Target, a Dabb family protein from Labrys: MIRHCVFLQFRNDIAEETIDELLADFALMKNIVPGLSAVVAGRNDSREGLDRGFRHGFIMDFDNEAAREAYLSHPARAALAERLLPCLDSGLDGVMVADFTL

Starting nanobody binder, numbered sequentially rather than by an antibody scheme: QVQLVETGGGLVQAGGSLRLSCAASGNINSFFFMGWYRQAPGKQRELVAAISRAGRTYYADSVQGRFTISRDNAKNAVYLQMNSLTPEDTAVYFCNAERRRSSNYIELEGYWGQGTQVTVSS

The predicted pose of the binder on its target:
């Protein structure tokens, strides 16, 4: 199993409702990509003061590497990424990704 | 409990049209997405179309331009207009609703109808 963790730094002028809509659209990918078994998204609620401005994110669980590749190359994901990027504070510097093989 | 009931399936000739309807019990405004999935014999269930609460739509490539999803929140219903049908569209069509599992985060929980048969003859 691969756990794909994505942390996001949105611009301050992006409404929380818009962020929720984007995150829900990423969550729907579970119904589109075979082997994408779970998606959880939301706010970074850490109280440690170490979020570095990354106040939102999502976590995806893939059954295997083939499922992760199918997601990463999926046209629906590409369309979502195009909608996401203008909302980020510093383009791709507003995205942090960590993948774990479990 | 949420219940979803599909109607409008049936037998149609290739090139024809059908309109599927899904009536939901419960508050449809609590769902992030409503959608239609289909399953042909021996195949996995696949997404046909989805519509968000805000009106954004998704379509499978195989139905793009031929099928239209819509929702009527006042009637607590979602519809699928299917035009230019081919025998490859033959399947059981399932209504789906996706609710957020928690108010604190986004994790989708799916609800499903019993399905309605669509058969497209050549």
């Amino acid at each position: 199993m691969i756990r794909h963790c994505v942390f996001l730094q949105f611009r301050n002028d992006i409404a929380e409702e818009t962020i929720d809509e984007l995150l829900a659209d990423f969550a729907l990918m579970k119904n589109i990509v075979p082997g994408l078994s779970a998606v959880v998204a939301g706010r970074n609620d850490s109280r440690e003061g170490l979020d570095r401005g990354f106040r939102h994110g999502f976590i995806m669980d893939f059954d295997n590497e083939a499922a992760r590749e199918a997601y990463l190359s999926h046209p629906a994901r590409a369309a979502l990424a195009e909608r996401l990027l203008p909302c980020l504070d510093s383009g791709l510097d507003g995205v942090m990704v960590a993948d774990f093989t479990l | 409990q949420v219940q979803l009931v599909e109607t409008g399936g049936g037998l149609v000739q290739a090139g024809g049209s059908l309109r599927l309807s899904c009536a939901a019990s419960g508050n449809i405004n609590s769902f992030f997405f409503m959608g239609w999935y289909r399953q042909a014999p021996g195949k996995q269930r696949e997404l046909v179309a989805a519509i968000s609460r805000a009106g954004r739509t998704y379509y499978a490539d195989s139905v793009q331009g031929r099928f239209t999803i819509s929702r009527d929140n006042a009637k607590n219903a979602v519809y699928l207009q299917m035009n230019s049908l081919t025998p490859e569209d033959t399947a059981v069509y399932f209504c789906n609703a996706e609710r957020r599992r928690s108010s604190n985060y986004i994790e989708l929980e799916g609800y499903w109808g019993q399905g309605t048969q669509v058969t497209v003859s050549s």

Every structure and binding outcome described here was computed, not measured.

## Mutant 1: E98Y

The binder's E98, in CDR3, hydrogen-bonded to target N31. E98Y was predicted to make the nanobody bind far worse. Tyrosine kept that bond and packed against target L28 and N31, but binder L47 lost target I32 and binder R56 lost its salt bridge to target E21. The ring may have shifted the interface.

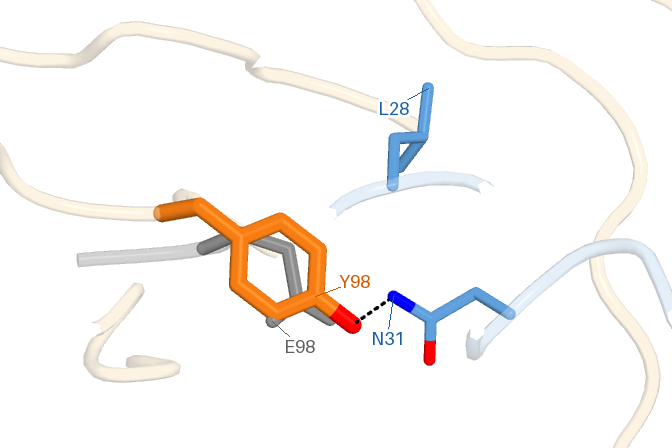
E98Y beside target L28 and N31, with the old side chain gray, the new one orange and target residues blue. Here and below, any dashes link polar atoms that lie close in one sampled model; the text counts only contacts that most of the models share.

## Mutant 2: Y105S

Y105, in the binder's CDR3, rested against V40 of the target. The expected effect of Y105S on affinity was detrimental. Serine only grazed target A41 and G42, probably being too small to replace the ring's packing.

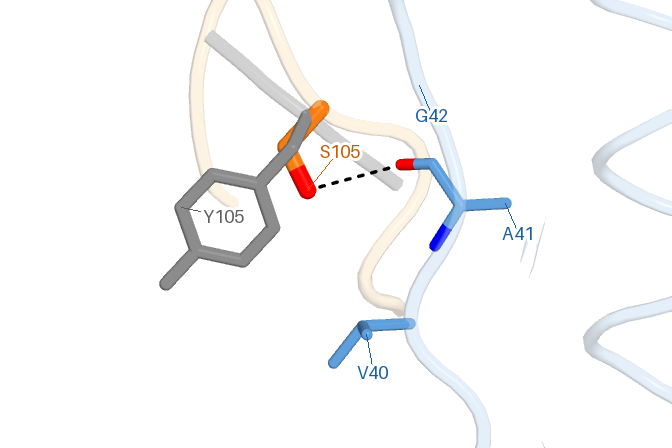
Y105S with target V40, A41 and G42.

## Mutant 3: F33W

The binder's F33, in CDR1, lay against target helix residues A24, D25 and L28. With F33W, the modelled hold on the target loosened. Tryptophan added a hydrogen bond to D25 but lost A24, and binder L108 came off L28, suggesting that the larger ring fitted less well.

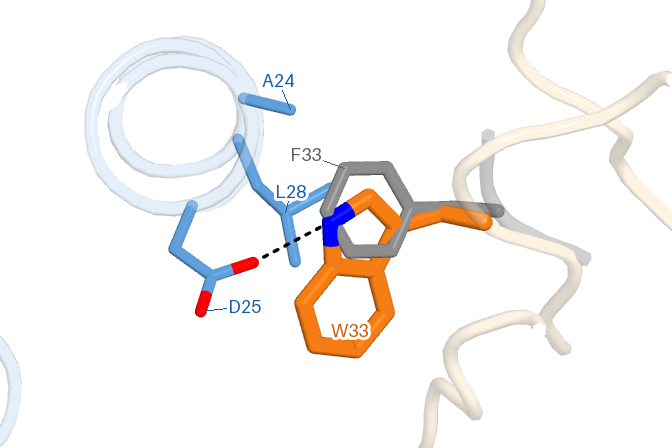
F33W with target A24, D25 and L28.

## Mutant 4: E107T

Binder E107, in CDR3, packed against target V40. E107T left a much weaker predicted binder. Threonine merely brushed target V39 and V40, and binder L108 lost target L28. A short, branched side chain may have lacked the reach or distorted the loop.

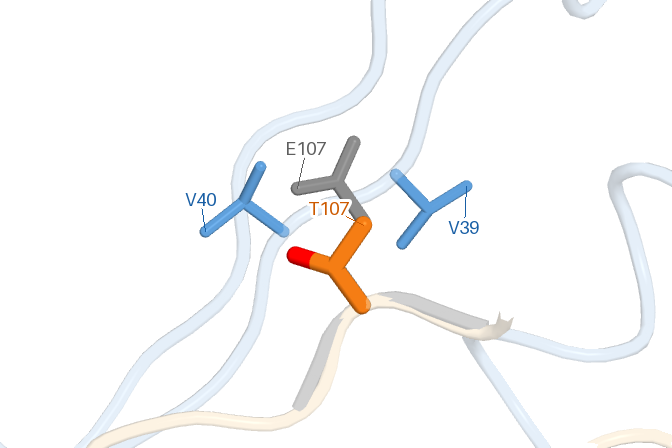
E107T with target V39 and V40.

## Mutant 5: F33P

Proline was tried in place of binder F33, which covered target A24, D25 and L28. Modelled binding dropped sharply. Only the L28 contact survived, and a new salt bridge from binder E98 to target K30 did not compensate. Proline offers less surface and may also have strained CDR1.

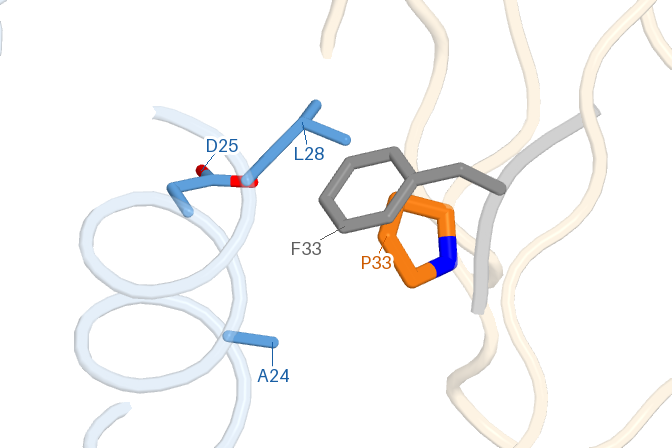
F33P with target A24, D25 and L28.

## Mutant 6: I106D

The binder's I106, in CDR3, nestled among target D20, L23, A24 and A41, its backbone hydrogen-bonded to that of A41. I106D made predicted binding far worse. No reliable bound structure emerged, plausibly because it put a negative charge in a largely nonpolar site beside D20.

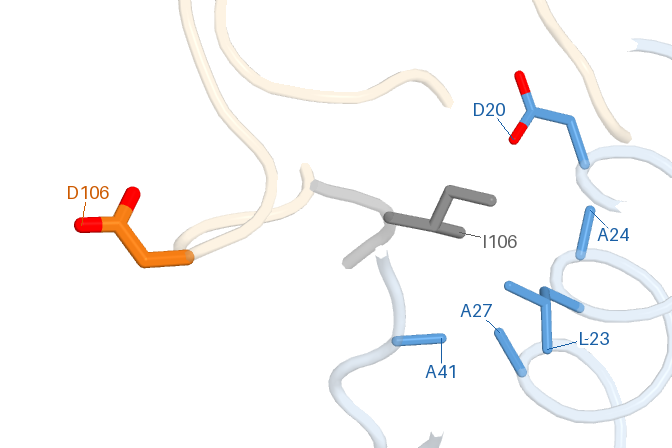
I106D laid onto the earlier design's pose, with target D20, L23, A24, A27 and A41.

## Mutant 7: R56Y

Binder R56, in CDR2, formed salt bridges with target E21 and D25 but also pressed against the like-charged target R83. The computed effect of R56Y on affinity was beneficial, and this mutant became the current lead. Tyrosine still packed against R83, and binder F32 gained contact with E21. Relief of the repulsion apparently outweighed the lost salt bridges.

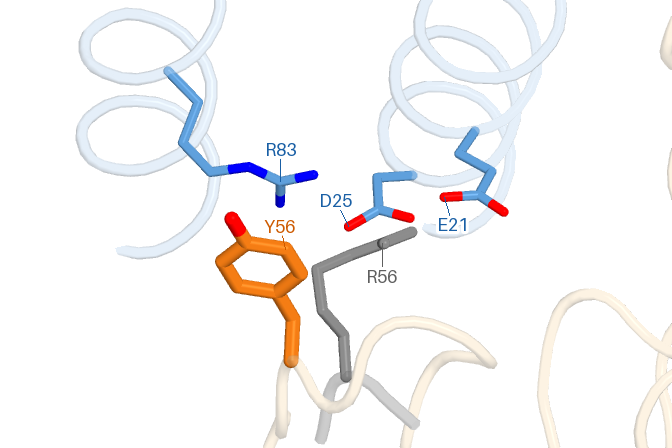
R56Y with target E21, D25 and R83.

## Mutant 8: I106W

In the current lead, binder I106 still sat among target D20, L23, A24 and A41. With I106W, the predicted grip loosened greatly. Tryptophan kept the backbone bond but lost A24, while binder R100 and E107 lost target D20 and V40, respectively. The ring was probably too bulky.

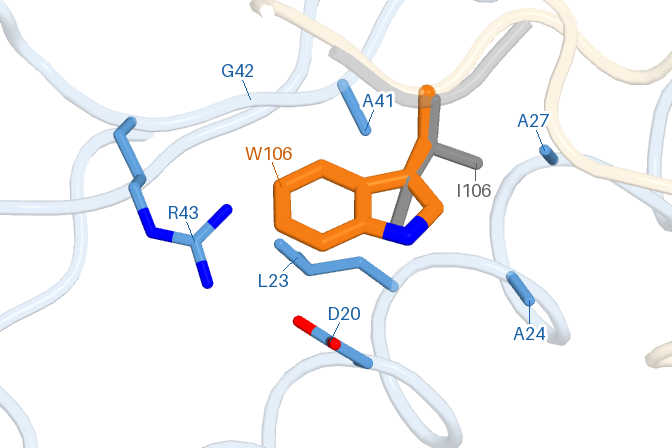
I106W with target D20, L23, A24, A27 and A41 to R43.

## Mutant 9: N104D

The binder's N104, in CDR3, had no lasting contact with the target. N104D left a predicted binder about as good as the current lead and was not kept. Aspartate made no lasting contact either, which likely explains the indifference.

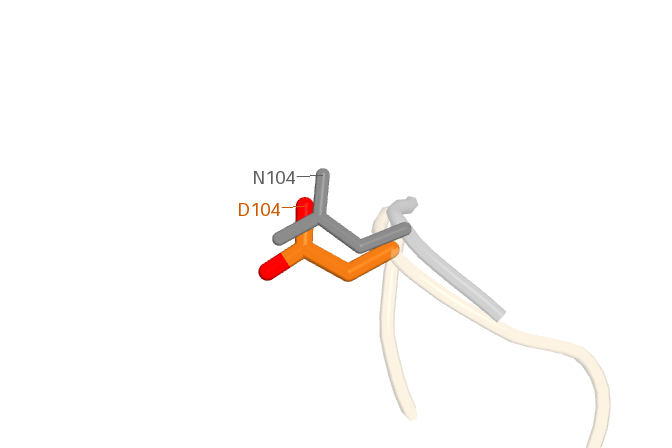
N104D, with no target residue near enough to draw.

## Mutant 10: F33L

Leucine was tried at binder F33, whose ring spanned target A24, D25 and L28. Modelled binding fell steeply. The complex could not be placed with confidence. Together with tryptophan and proline, this suggested that the site needed phenylalanine's size and flat shape, beyond simple hydrophobicity.

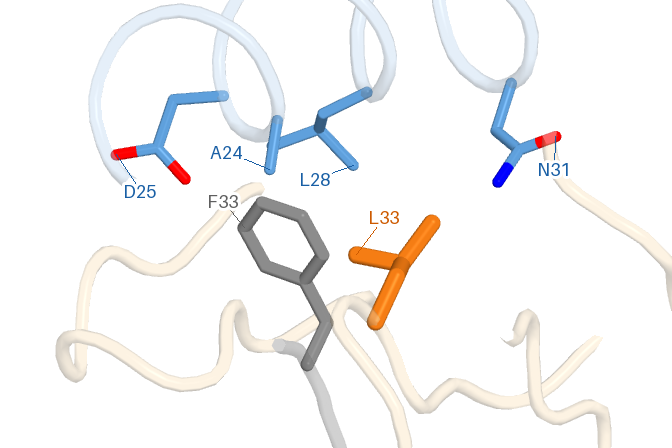
F33L with target A24, D25, L28 and N31.

## Mutant 11: R99G

Binder R99, in CDR3, made no steady contact with the target. R99G was predicted to make the nanobody bind better, and it joined R56Y in the current lead. Glycine made no contact either, but binder F32, L47 and D61 gained target D20, N31 and H74, respectively. Binder E98 lost its hydrogen bond to N31, Y37 its packing there, and R100 its salt bridge to D20. Added flexibility may have let CDR3 resettle, though these exchanges do not clearly explain the gain.

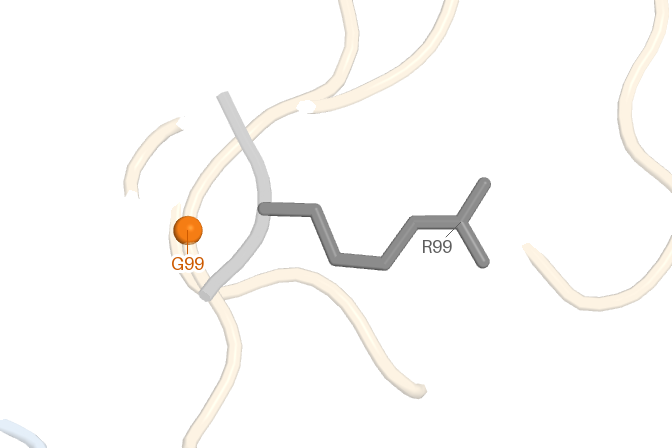
R99G, with no target residue within drawing range.

## Mutant 12: S52D

The binder's S52, in CDR2, lightly touched target D25. The expected effect of S52D on affinity was strongly detrimental. Aspartate formed a salt bridge with target R83 but sat close to D25, and binder F32, R53 and D61 all lost contacts. Repulsion from D25 probably dominated.

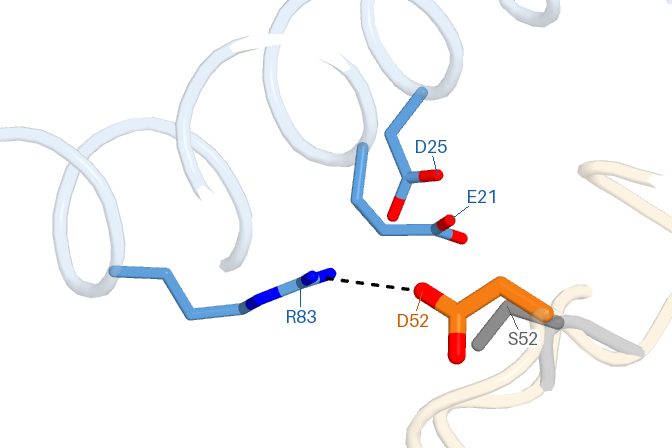
S52D with target E21, D25 and R83.

## Mutant 13: E98L

By now, binder E98 only skimmed target L28 and N31. With E98L, the computed hold became far looser. No dependable binding geometry was found. Both leucine and tyrosine had fared badly, hinting at a need for glutamate that its sparse contacts did not explain.

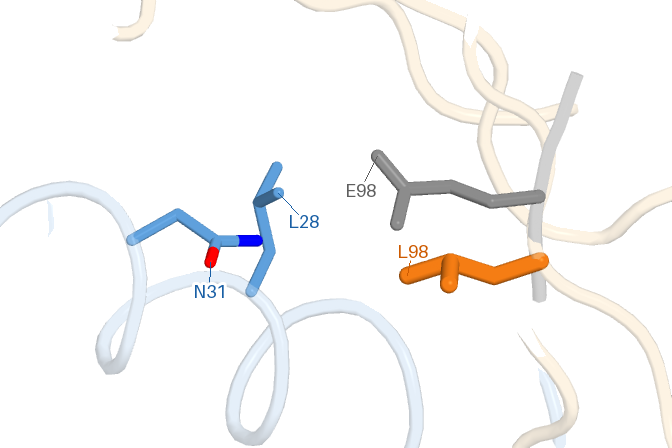
E98L with target L28 and N31.

## Mutant 14: F32I

Binder F32, in CDR1, lay across target D20, E21 and A24. F32I left a much weaker binder in the predictions. Isoleucine reached only A24, while binder R53 lost target E17 and binder Y58 lost target D25. The broad ring had probably helped seat CDR1 and CDR2 on the helix.

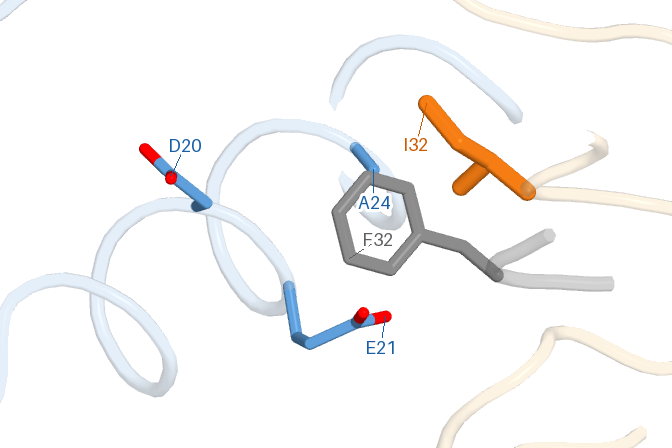
F32I with target D20, E21 and A24.

## Mutant 15: S52G

Glycine was tried at binder S52, which just reached target D25. Binding dropped, according to the model. That slight contact vanished and nothing else shifted. A small, neutral side chain may support CDR2 here, although the contacts say little.

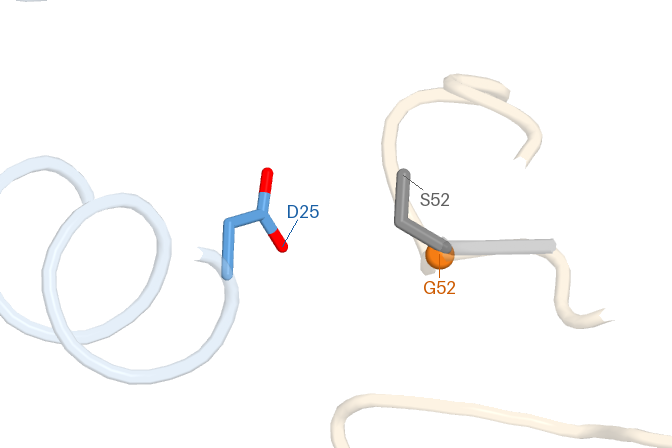
S52G with target D25.

## Mutant 16: Y58S

In the current lead, Y58 of the binder's CDR2 hydrogen-bonded to target D25 and R83 and packed against target D25, L28, I32 and A76. Y58S made predicted binding worse. Serine barely reached I32, and binder F33 slid off target A24 and D25. Tyrosine's ring and hydroxyl had likely tied the target's helices to CDR2.

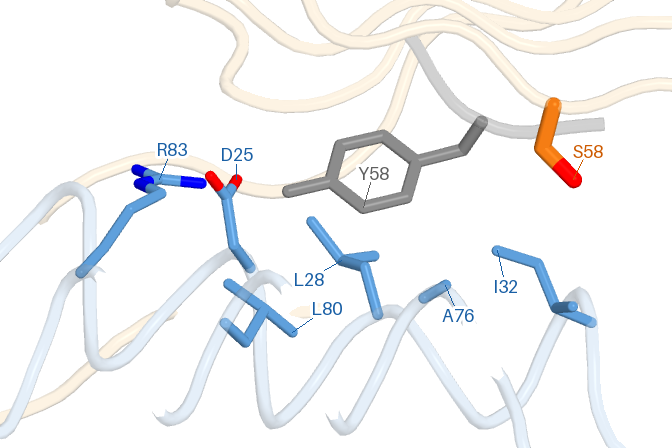
Y58S with target D25, L28, I32, A76, L80 and R83.

## Mutant 17: I106F

Binder I106 remained tucked against target D20, L23, A24 and A41. The modelled effect of I106F on affinity was severely detrimental. Phenylalanine kept the backbone bond but lost D20, whose salt bridge passed from binder R101 to R100, and binder D61 lost target H74. As with tryptophan, a ring seemed to fit poorly.

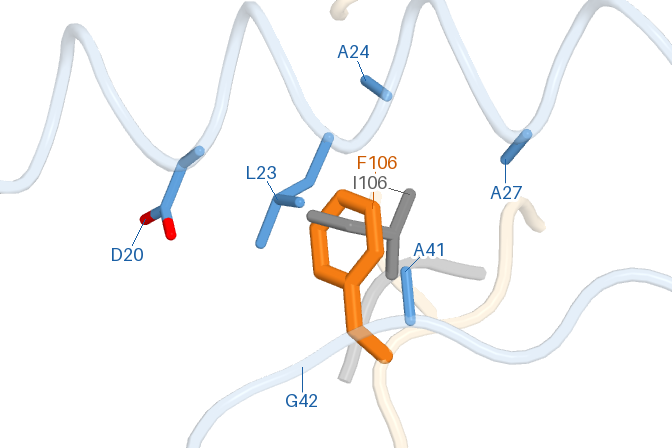
I106F with target D20, L23, A24, A27, A41 and G42.

## Mutant 18: A50K

The binder's A50, in CDR2, was in faint contact with target L28. With A50K, the predicted hold slackened greatly. Lysine packed against L28, but binder L47 lost target N31 and binder Y58 lost target D25. A long, charged side chain probably crowded this nonpolar spot.

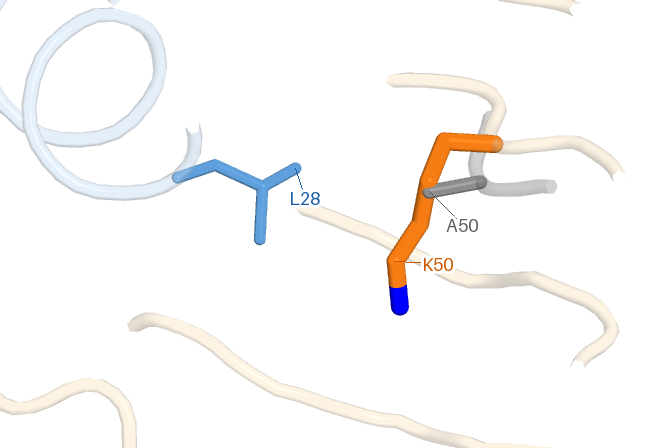
A50K with target L28.

## What the predictions favor

The best design, R56Y+R99G, had a confidently modelled interface and was predicted to bind far better than the starting nanobody: QVQLVETGGGLVQAGGSLRLSCAASGNINSFFFMGWYRQAPGKQRELVAAISRAGYTYYADSVQGRFTISRDNAKNAVYLQMNSLTPEDTAVYFCNAEGRRSSNYIELEGYWGQGTQVTVSS

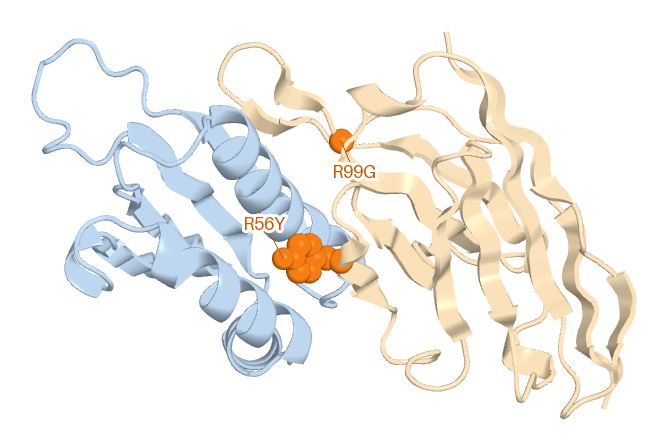
The final complex, with the target pale blue, the binder pale orange and the changed side chains as orange spheres.

The predictions favor shape-matched packing along the target helix from D20 to I32. Binder positions 32 and 33 did best with phenylalanine, and 58 with a tyrosine bonding to target D25 and R83. Position 106 called for a compact, branched, nonpolar isoleucine between that helix and target A41, rather than a ring or an acid. Beside target R83, tyrosine at binder 56 was preferred to arginine.

The models also favor glycine at binder 99, small uncharged residues at 50 and 52, and retaining E98, Y105 and E107, although those three made no firm contact in the final complex. Binder R53 and R101 paired with the target's acidic E17, E21 and D20, but were never varied. The changes to avoid were like charges beside target D20, D25 or R83, extra bulk near target L28, and trimming the aromatic anchors, even when a new hydrogen bond or salt bridge came in exchange.